# Mutating an antibody Fv against a Pseudovibrio DUF7683 protein

The target is a DUF7683 domain-containing protein from an unclassified Pseudovibrio, possibly just one domain of it: MPRLIRYFDKATEEERGSLFLINPDLKELQTIFAEPETQPMYDCWPIDSEKARLLRKFVSEDFVFDFSRHEYFLEYDTD

The starting Fv: VH: EVQLVQSGAEVKKPGASVKVSCKASGYTFTTYLMYWVRQAPGQGLEWIGEIYPKVLITNFNEKFKSRATLTVDTSTSTAYLELSSLRSEDTAVYYCARIRPRGYWGQGTLVTVSS VL: DIQMTQSPSSLSASVGDRVTITCKASQNVYSRLAWFQQKPGKAPKGLIYSASYLASGVPSRFSGSGSGTDFTLTISSLQPEDFATYYCQQQLWGTSTFGQGTKVEIK

The two are predicted to dock like this:
């Protein structure tokens, strides 16, 4: 059940990295992204600063969002 | 860079089938949904269906559900649309698209159905 | 079936004008709404995702707003390269529908 955040350089569009979420819960993710219970969230979902705050509990404490440089997306299993 | 490269134009007779391919590169093919869309001459865009390669789930516009088949070959990162029982009104440009996180569209495949 | 109705069907505008195009869904599509630009003979190009997220590489004069059933694409100062046809697309799980398109023409 890996869900992850993947991020890209805003200017070059190159993938810069990813991190797996810690104990993600689909119902909580649906609430954060304002999605219905019928949405399995298999594609990718843009993360703005508000969503980053709401996702904080699923993200390592030492990970720092930098929206000036990166675009962030919630994704489903990319292995 | 992300690219979607489609197979070449097709000319078909009514009642035949067509299979359009869409080869993806520049991203992890299985992660993202692939849409199939068509556009008849002088008309707007019409959604045919979608496939999630990772889980092999397909969803279709009801109009096409009985005639359309969506498949993937993950070893070649290629998606396929097969449309059967062709009619003249199926004449259109057929597109594959990865809509998210960014909209990448194939170049289109013209399918002409004429007797 | 979810119907997506764009307004207007066409408009004439001058370079520098503010242009707004609306898209109305026949039922709640949440924020699952994208906008595309298409020029003659070309594949569509993505502009806006999830109602309001600007795609990378798209000029900041484009913006999107709305949720639920009513959505708007705005071009704050129309440029010569913006004359095109624009489509909205709802992207709920299991279904998708395009609007009928809005042609933006030079005045």
């Amino acid at each position: 059940m890996p869900r992850l955040i993947r991020y890209f350089d805003k200017a070059t569009e190159e993938e810069r990295g990813s991190l797996f979420l810690i104990n993600p819960d689909l119902k909580e993710l649906q609430t954060i992204f304002a999605e219905p219970e019928t949405q399995p969230m298999y594609d990718c979902w843009p993360i703005d600063s508000e969503k980053a705050r709401l996702l904080r509990k699923f993200v390592s404490e030492d990970f720092v969002f930098d929206f000036s440089r990166h675009e962030y997306f919630l994704e489903y299993d990319t292995d | 860079e992300v690219q979607l490269v489609q197979s070449g134009a097709e000319v078909k007779k009514p009642g035949a089938s067509v299979k359009v391919s869409c080869k993806a590169s520049g991203y992890t093919f299985t992660t993202y949904l692939m849409y199939w869309v068509r556009q008849a001459p002088g008309q707007g865009l019409e959604w045919i269906g979608e496939i999630y390669p990772k889980v092999l789930i397909t969803n279709f516009n009801e109009k096409f559900k009985s005639r359309a088949t969506l498949t993937v070959d993950t070893s070649t990162s290629t998606a396929y649309l097969e449309l059967s029982s062709l009619r003249s009104e199926d004449t259109a440009v057929y597109y594959c698209a990865r809509i998210r996180p960014r909209g990448y569209w194939g170049q289109g495949t013209l399918v002409t159905v004429s007797s | 079936d979810i119907q997506m109705t764009q307004s207007p069907s066409s408009l004439s505008a001058s370079v520098g004008d503010r242009v707004t195009i609306t898209c109305k869904a026949s039922q709640n599509v949440y924020s699952r709404l994208a906008w595309f630009q298409q020029k003659p003979g070309k594949a569509p190009k993505g502009l806006i995702y999830s109602a309001s997220y600007l795609a990378s590489g798209v000029p900041s004069r484009f913006s999107g707003s709305g949720s639920g059933t009513d959505f708007t694409l705005t071009i704050s100062s129309l440029q010569p390269e913006d004359f095109a046809t624009y489509y909205c697309q709802q992207q709920l799980w299991g279904t998708s529908t395009f609007g009928q398109g809005t042609k933006v023409e030079i005045k």

The site combines strands carrying F73, E75 and Y76 with loops carrying E13 and the stretch from A34 to D48, where acidic residues mix with aromatics and prolines. Binder residues are marked HC (heavy chain) or LC (light chain), and unmarked residues are the target's. Numbering is sequential along each chain. All structures and binding changes here are computational predictions, not experimental observations.

## CDR-H1 and the light-chain loops

The first mutant combines HC T28K, HC Y32H and LC Y53L, and is predicted to bind about as well as the start. In CDR-H1, the lysine forms a salt bridge with D77 but sits near the like charge of R6, while the histidine trades a hydrogen bond to E75 for packing against C44. In CDR-L2, the leucine keeps P46 but cannot make the tyrosine's hydrogen bonds to D48 and K51. Gains and losses may cancel, and the starting design remains the running best.

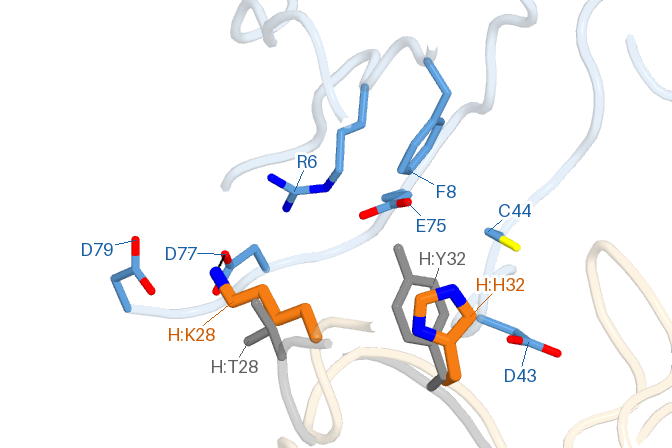
HC Y32H and HC T28K, with old side chains gray, new ones orange, and target residues including R6, C44, E75 and D77 blue. Only one of the repeated predictions is pictured each time, with dashes for its possible hydrogen bonds; a bond that most other predictions lack is treated as absent in the text.

HC Y32T, LC S50D and LC W93Y together also come out level and are dropped. The threonine exchanges E75 for C44, the aspartate leaves P46, and the smaller ring in CDR-L3 holds Q39 and P40 but loses Y42. New packing of HC T31 against E75 and HC V55 against Y76 may compensate.

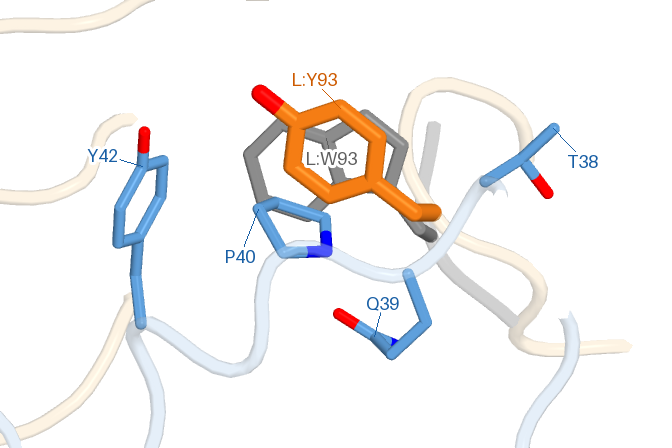
LC W93Y beside Q39, P40 and Y42.

LC S56V, in CDR-L2, is expected to leave affinity about unchanged. The serine hydrogen-bonds to E13 and the K10 backbone, whereas valine simply rests against E13 and E71. Those bonds seem replaceable, but the serine stays.

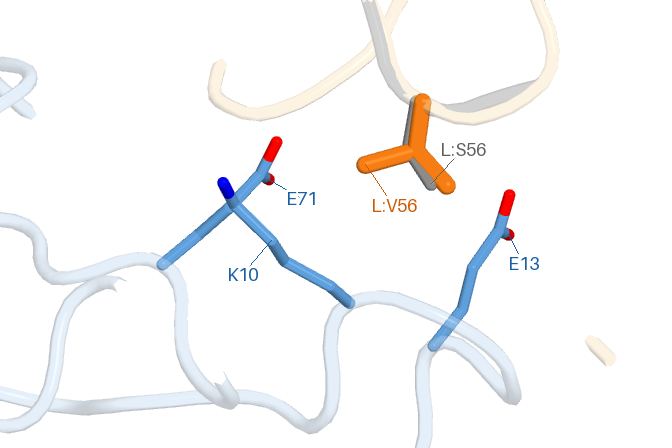
LC S56V with K10, E13 and E71.

HC T28Q ties with the running best and is set aside. Neither side chain holds a lasting contact with the target, which probably explains the indifference of this CDR-H1 position.

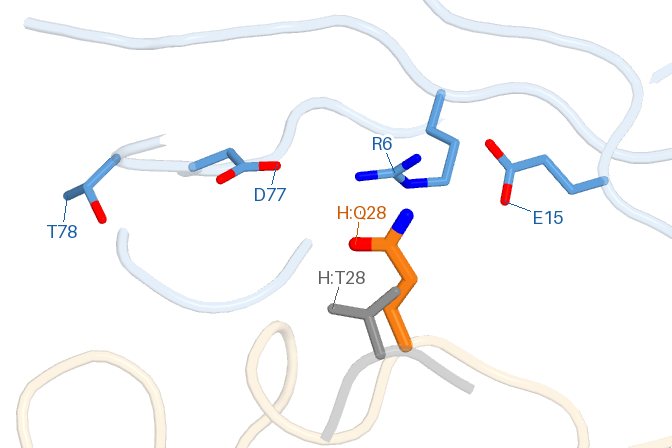
HC T28Q with R6, E15, D77 and T78.

With LC Y30F, in CDR-L1, predicted binding is again about the same. Both rings lie against P36, suggesting that the hydroxyl adds little. The tyrosine is retained.

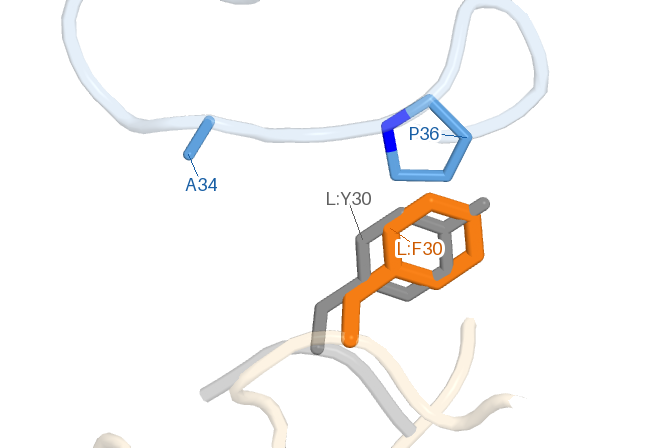
LC Y30F beside A34 and P36.

LC S56Q is expected neither to help nor to hurt. Glutamine preserves the serine's bond to the K10 backbone and lies along K10 and E13, but gives up the hydrogen bond to E13. The position appears permissive, and the running best is still the start.

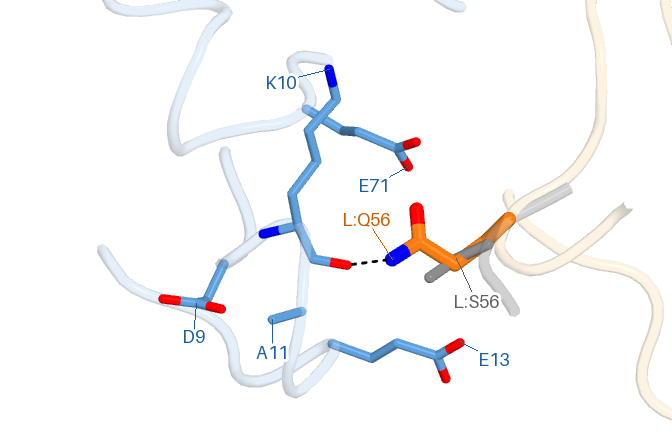
LC S56Q with the D9, K10 and A11 segment, E13 and E71.

## The heavy chain at E13, Y42 and D43

HC R102D, in CDR-H3, is predicted to bind far worse and is discarded. The arginine packs against E13 and forms a salt bridge with it. The mutant cannot be placed reliably on the target, so its contacts are unknown, but setting a carboxylate opposite a glutamate plausibly turns attraction into repulsion.

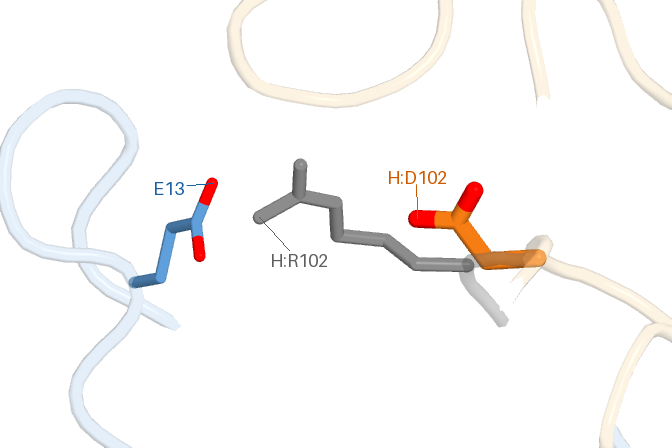
HC R102D near E13, with the mutant laid onto the earlier design's pose.

HC R102K comes out even in the prediction. Lysine loses the packing against E13 yet keeps the salt bridge, which suggests that charge matters more here than arginine's shape. The arginine stays.

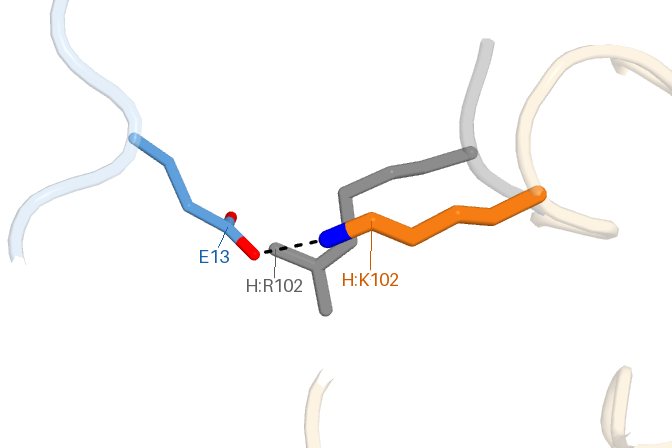
HC R102K opposite E13.

HC L33I, in CDR-H1, is equivalent by the score and is not kept. Both isomers pack against D43, so moving the branch point seems to matter little.

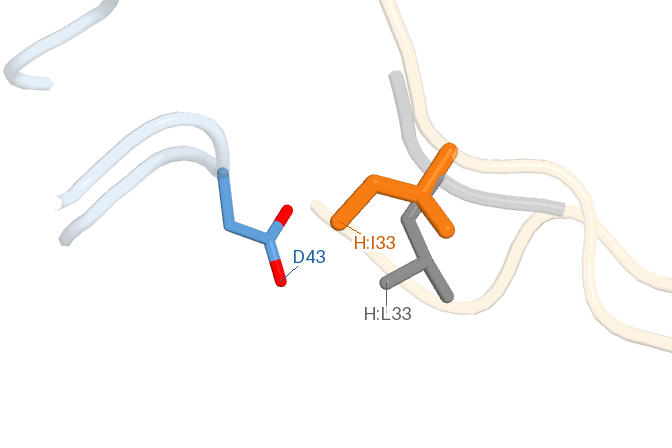
HC L33I beside D43.

HC V55L, in CDR-H2, comes out ahead in the prediction and becomes the running best. Valine only grazes Y42 and Y76, while leucine, one carbon longer, settles against Y42. Better hydrophobic cover of that ring is the likely benefit, even though LC S56 loses its bond to K10 and LC W93 its contact with Q39.

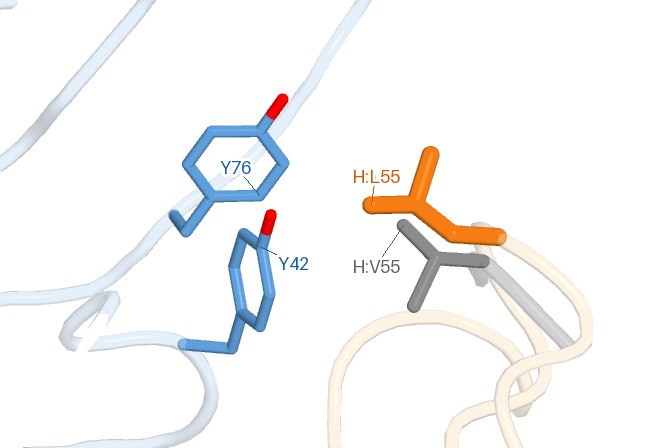
HC V55L with Y42 and Y76.

On this background, HC L33N is expected to reduce affinity, so the leucine remains. Its packing against D43 dwindles to a marginal contact with asparagine, and HC Y52 comes away from Y76. Although the neighbor is an acid, this position seems to call for nonpolar bulk.

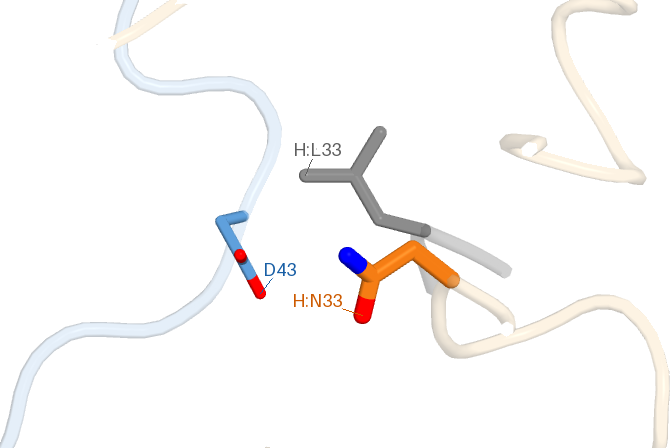
HC L33N next to D43.

HC R102Q is inferior by the score and is dropped. In the running best, the arginine pairs with both E13 and E71, whereas glutamine finds no stable partner. The whole series fits a need for positive charge: lysine substitutes, a neutral amide falls behind, and an acid falls far behind.

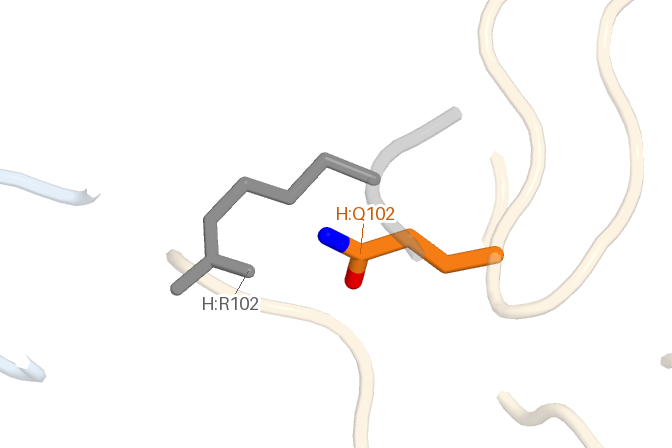
HC R102Q, with the old binder laid onto the new pose and no target residue close enough to draw.

HC R100N, also in CDR-H3, is predicted to bind better and joins HC V55L in the running best. It surrenders a salt bridge with D43, and the asparagine merely brushes D43 and C44, so the local contacts do not explain the gain. Elsewhere, HC L55 reaches Y76, HC K54 hydrogen-bonds to T78 and LC S50 meets P46, while LC Y53 releases D48 and LC R32 loses a salt bridge with E35. Perhaps the shorter side chain lets the Fv seat more comfortably.

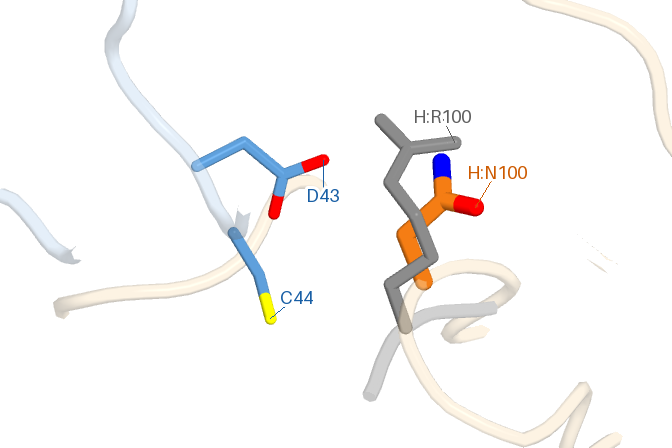
HC R100N with D43 and C44.

## CDR-L3 and the E35 to Q39 loop

LC L92E is expected to enhance affinity and is carried forward. The leucine has no persistent target contact, while glutamate hydrogen-bonds to Q39, at the price of approaching the like charge of E35. LC R32 also shifts, exchanging its packing against E35 for a hydrogen bond to the C44 backbone. The new bonds may outweigh the repulsion.

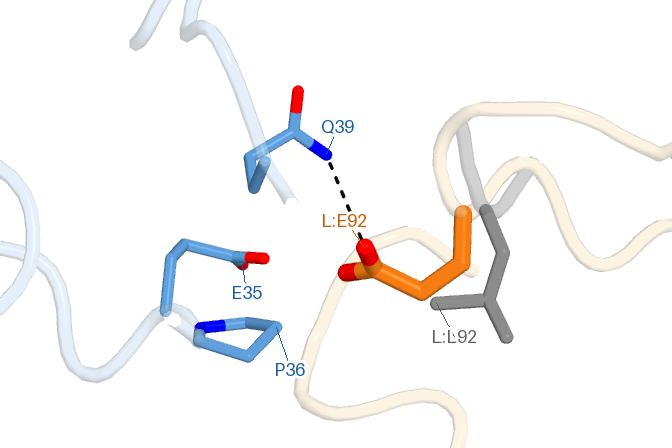
LC L92E with E35, P36 and Q39.

## Around Y42, P36 and D43

The triple mutant HC T31Y, HC L33F and HC Y52F is superior by the score and becomes the running best. Where threonine only skims the surface, HC Y31 lies against R6 and E15 and hydrogen-bonds to E15. HC F33 adds packing against Y42 to that against D43, though a backbone hydrogen bond to D43 goes. In CDR-H2, HC F52 keeps both Y42 and Y76 but loses the tyrosine's bond to the Y76 backbone. Broader aromatic contact is a reasonable explanation, but no single mutation can take the credit.

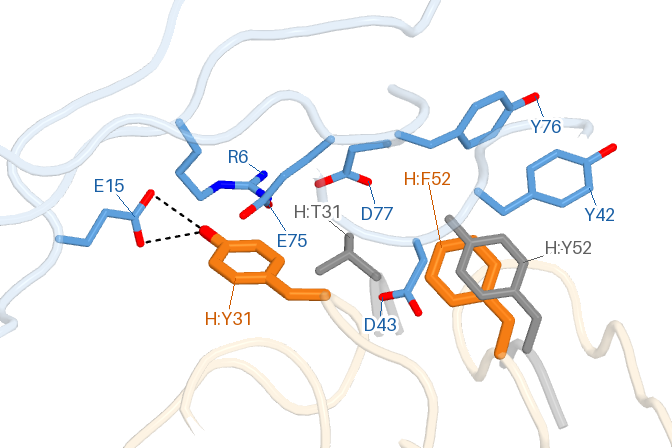
HC T31Y and HC Y52F with target residues including R6, E15, Y42 and Y76.

LC Y30L comes out far behind in the prediction and is rejected. The tyrosine covers E35 and P36, whereas leucine contacts A34 and E35 and leaves the proline. LC E92 also loses both P36 and its bond to Q39. Since phenylalanine is tolerated here in the starting design, the important feature is probably an aromatic face against P36, a common favorable pairing with proline.

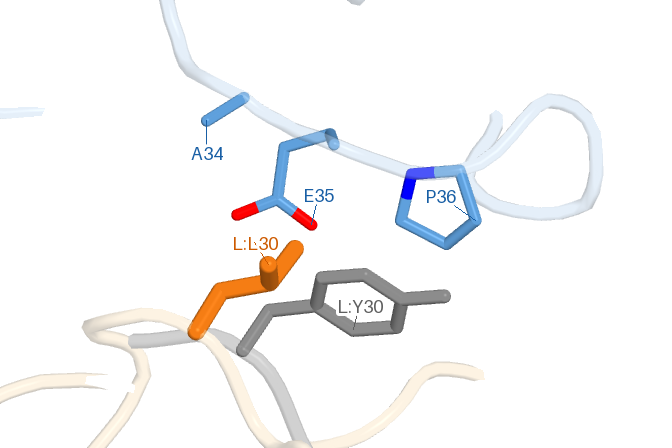
LC Y30L with A34, E35 and P36.

HC N100R restores the starting residue and is expected to hurt greatly, so the asparagine stays. In the running best, that asparagine now hydrogen-bonds to D43. Arginine makes a salt bridge instead and packs against D43 and W45, but HC Y31 loses E15 and HC F33 loses Y42. The long side chain may gain its own contacts by displacing others, consistent with the earlier advantage of removing it.

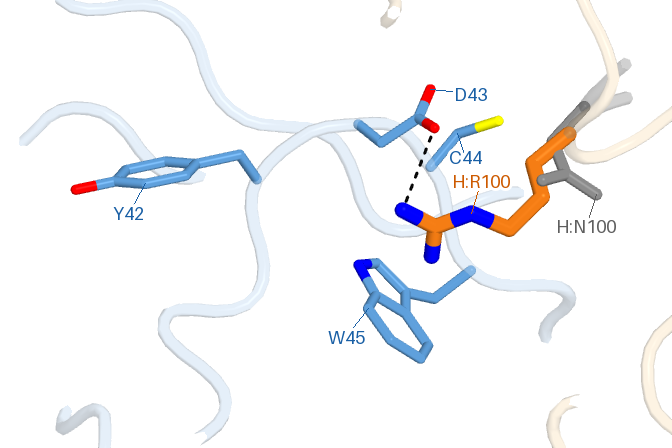
HC N100R with Y42, D43, C44 and W45.

## The whole interface

The best design carries HC T31Y, HC L33F, HC Y52F, HC V55L, HC R100N and LC L92E. It is predicted to bind far better than the start, with a confidently modelled interface.

Its sequence: VH: EVQLVQSGAEVKKPGASVKVSCKASGYTFTYYFMYWVRQAPGQGLEWIGEIFPKLLITNFNEKFKSRATLTVDTSTSTAYLELSSLRSEDTAVYYCARINPRGYWGQGTLVTVSS VL: DIQMTQSPSSLSASVGDRVTITCKASQNVYSRLAWFQQKPGKAPKGLIYSASYLASGVPSRFSGSGSGTDFTLTISSLQPEDFATYYCQQQEWGTSTFGQGTKVEIK

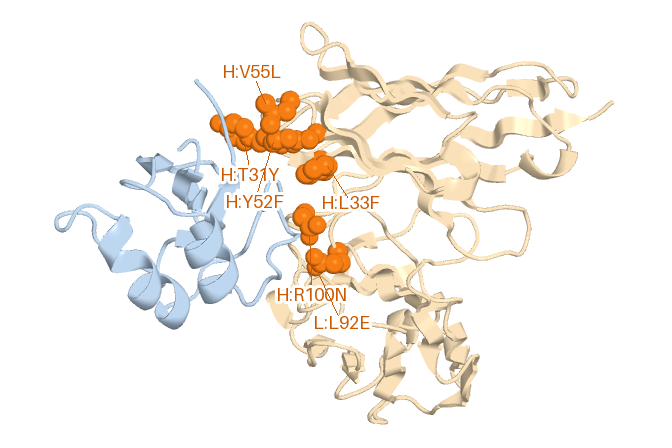
The final complex, with the target pale blue, the binder pale orange and side chains that differ from the start as orange spheres.

The predictions favor a hydrophobic collar around Y42, built from HC F33, HC F52, HC L55, HC I57 and LC W93, with HC F52 and HC L55 also covering Y76. Leucine at HC 55 is supported by a single mutation. The rings at HC 33 and HC 52, and the tyrosine at HC 31 that reaches R6 and E15, are supported only as a set.

Among polar positions, they favor a positive charge at HC 102 facing E13 and E71, a compact asparagine at HC 100 beside D43, and a glutamate at LC 92 within hydrogen-bonding reach of Q39. LC 30 does best with an aromatic ring against P36, while HC 28 and LC 56 tolerate the substitutions tried.

The choices to avoid, on these predictions, are an acid or neutral amide at HC 102, asparagine at HC 33, leucine at LC 30 and arginine at HC 100. Even on this acidic surface, a salt bridge appears worthwhile only where its side chain fits with the surrounding contacts.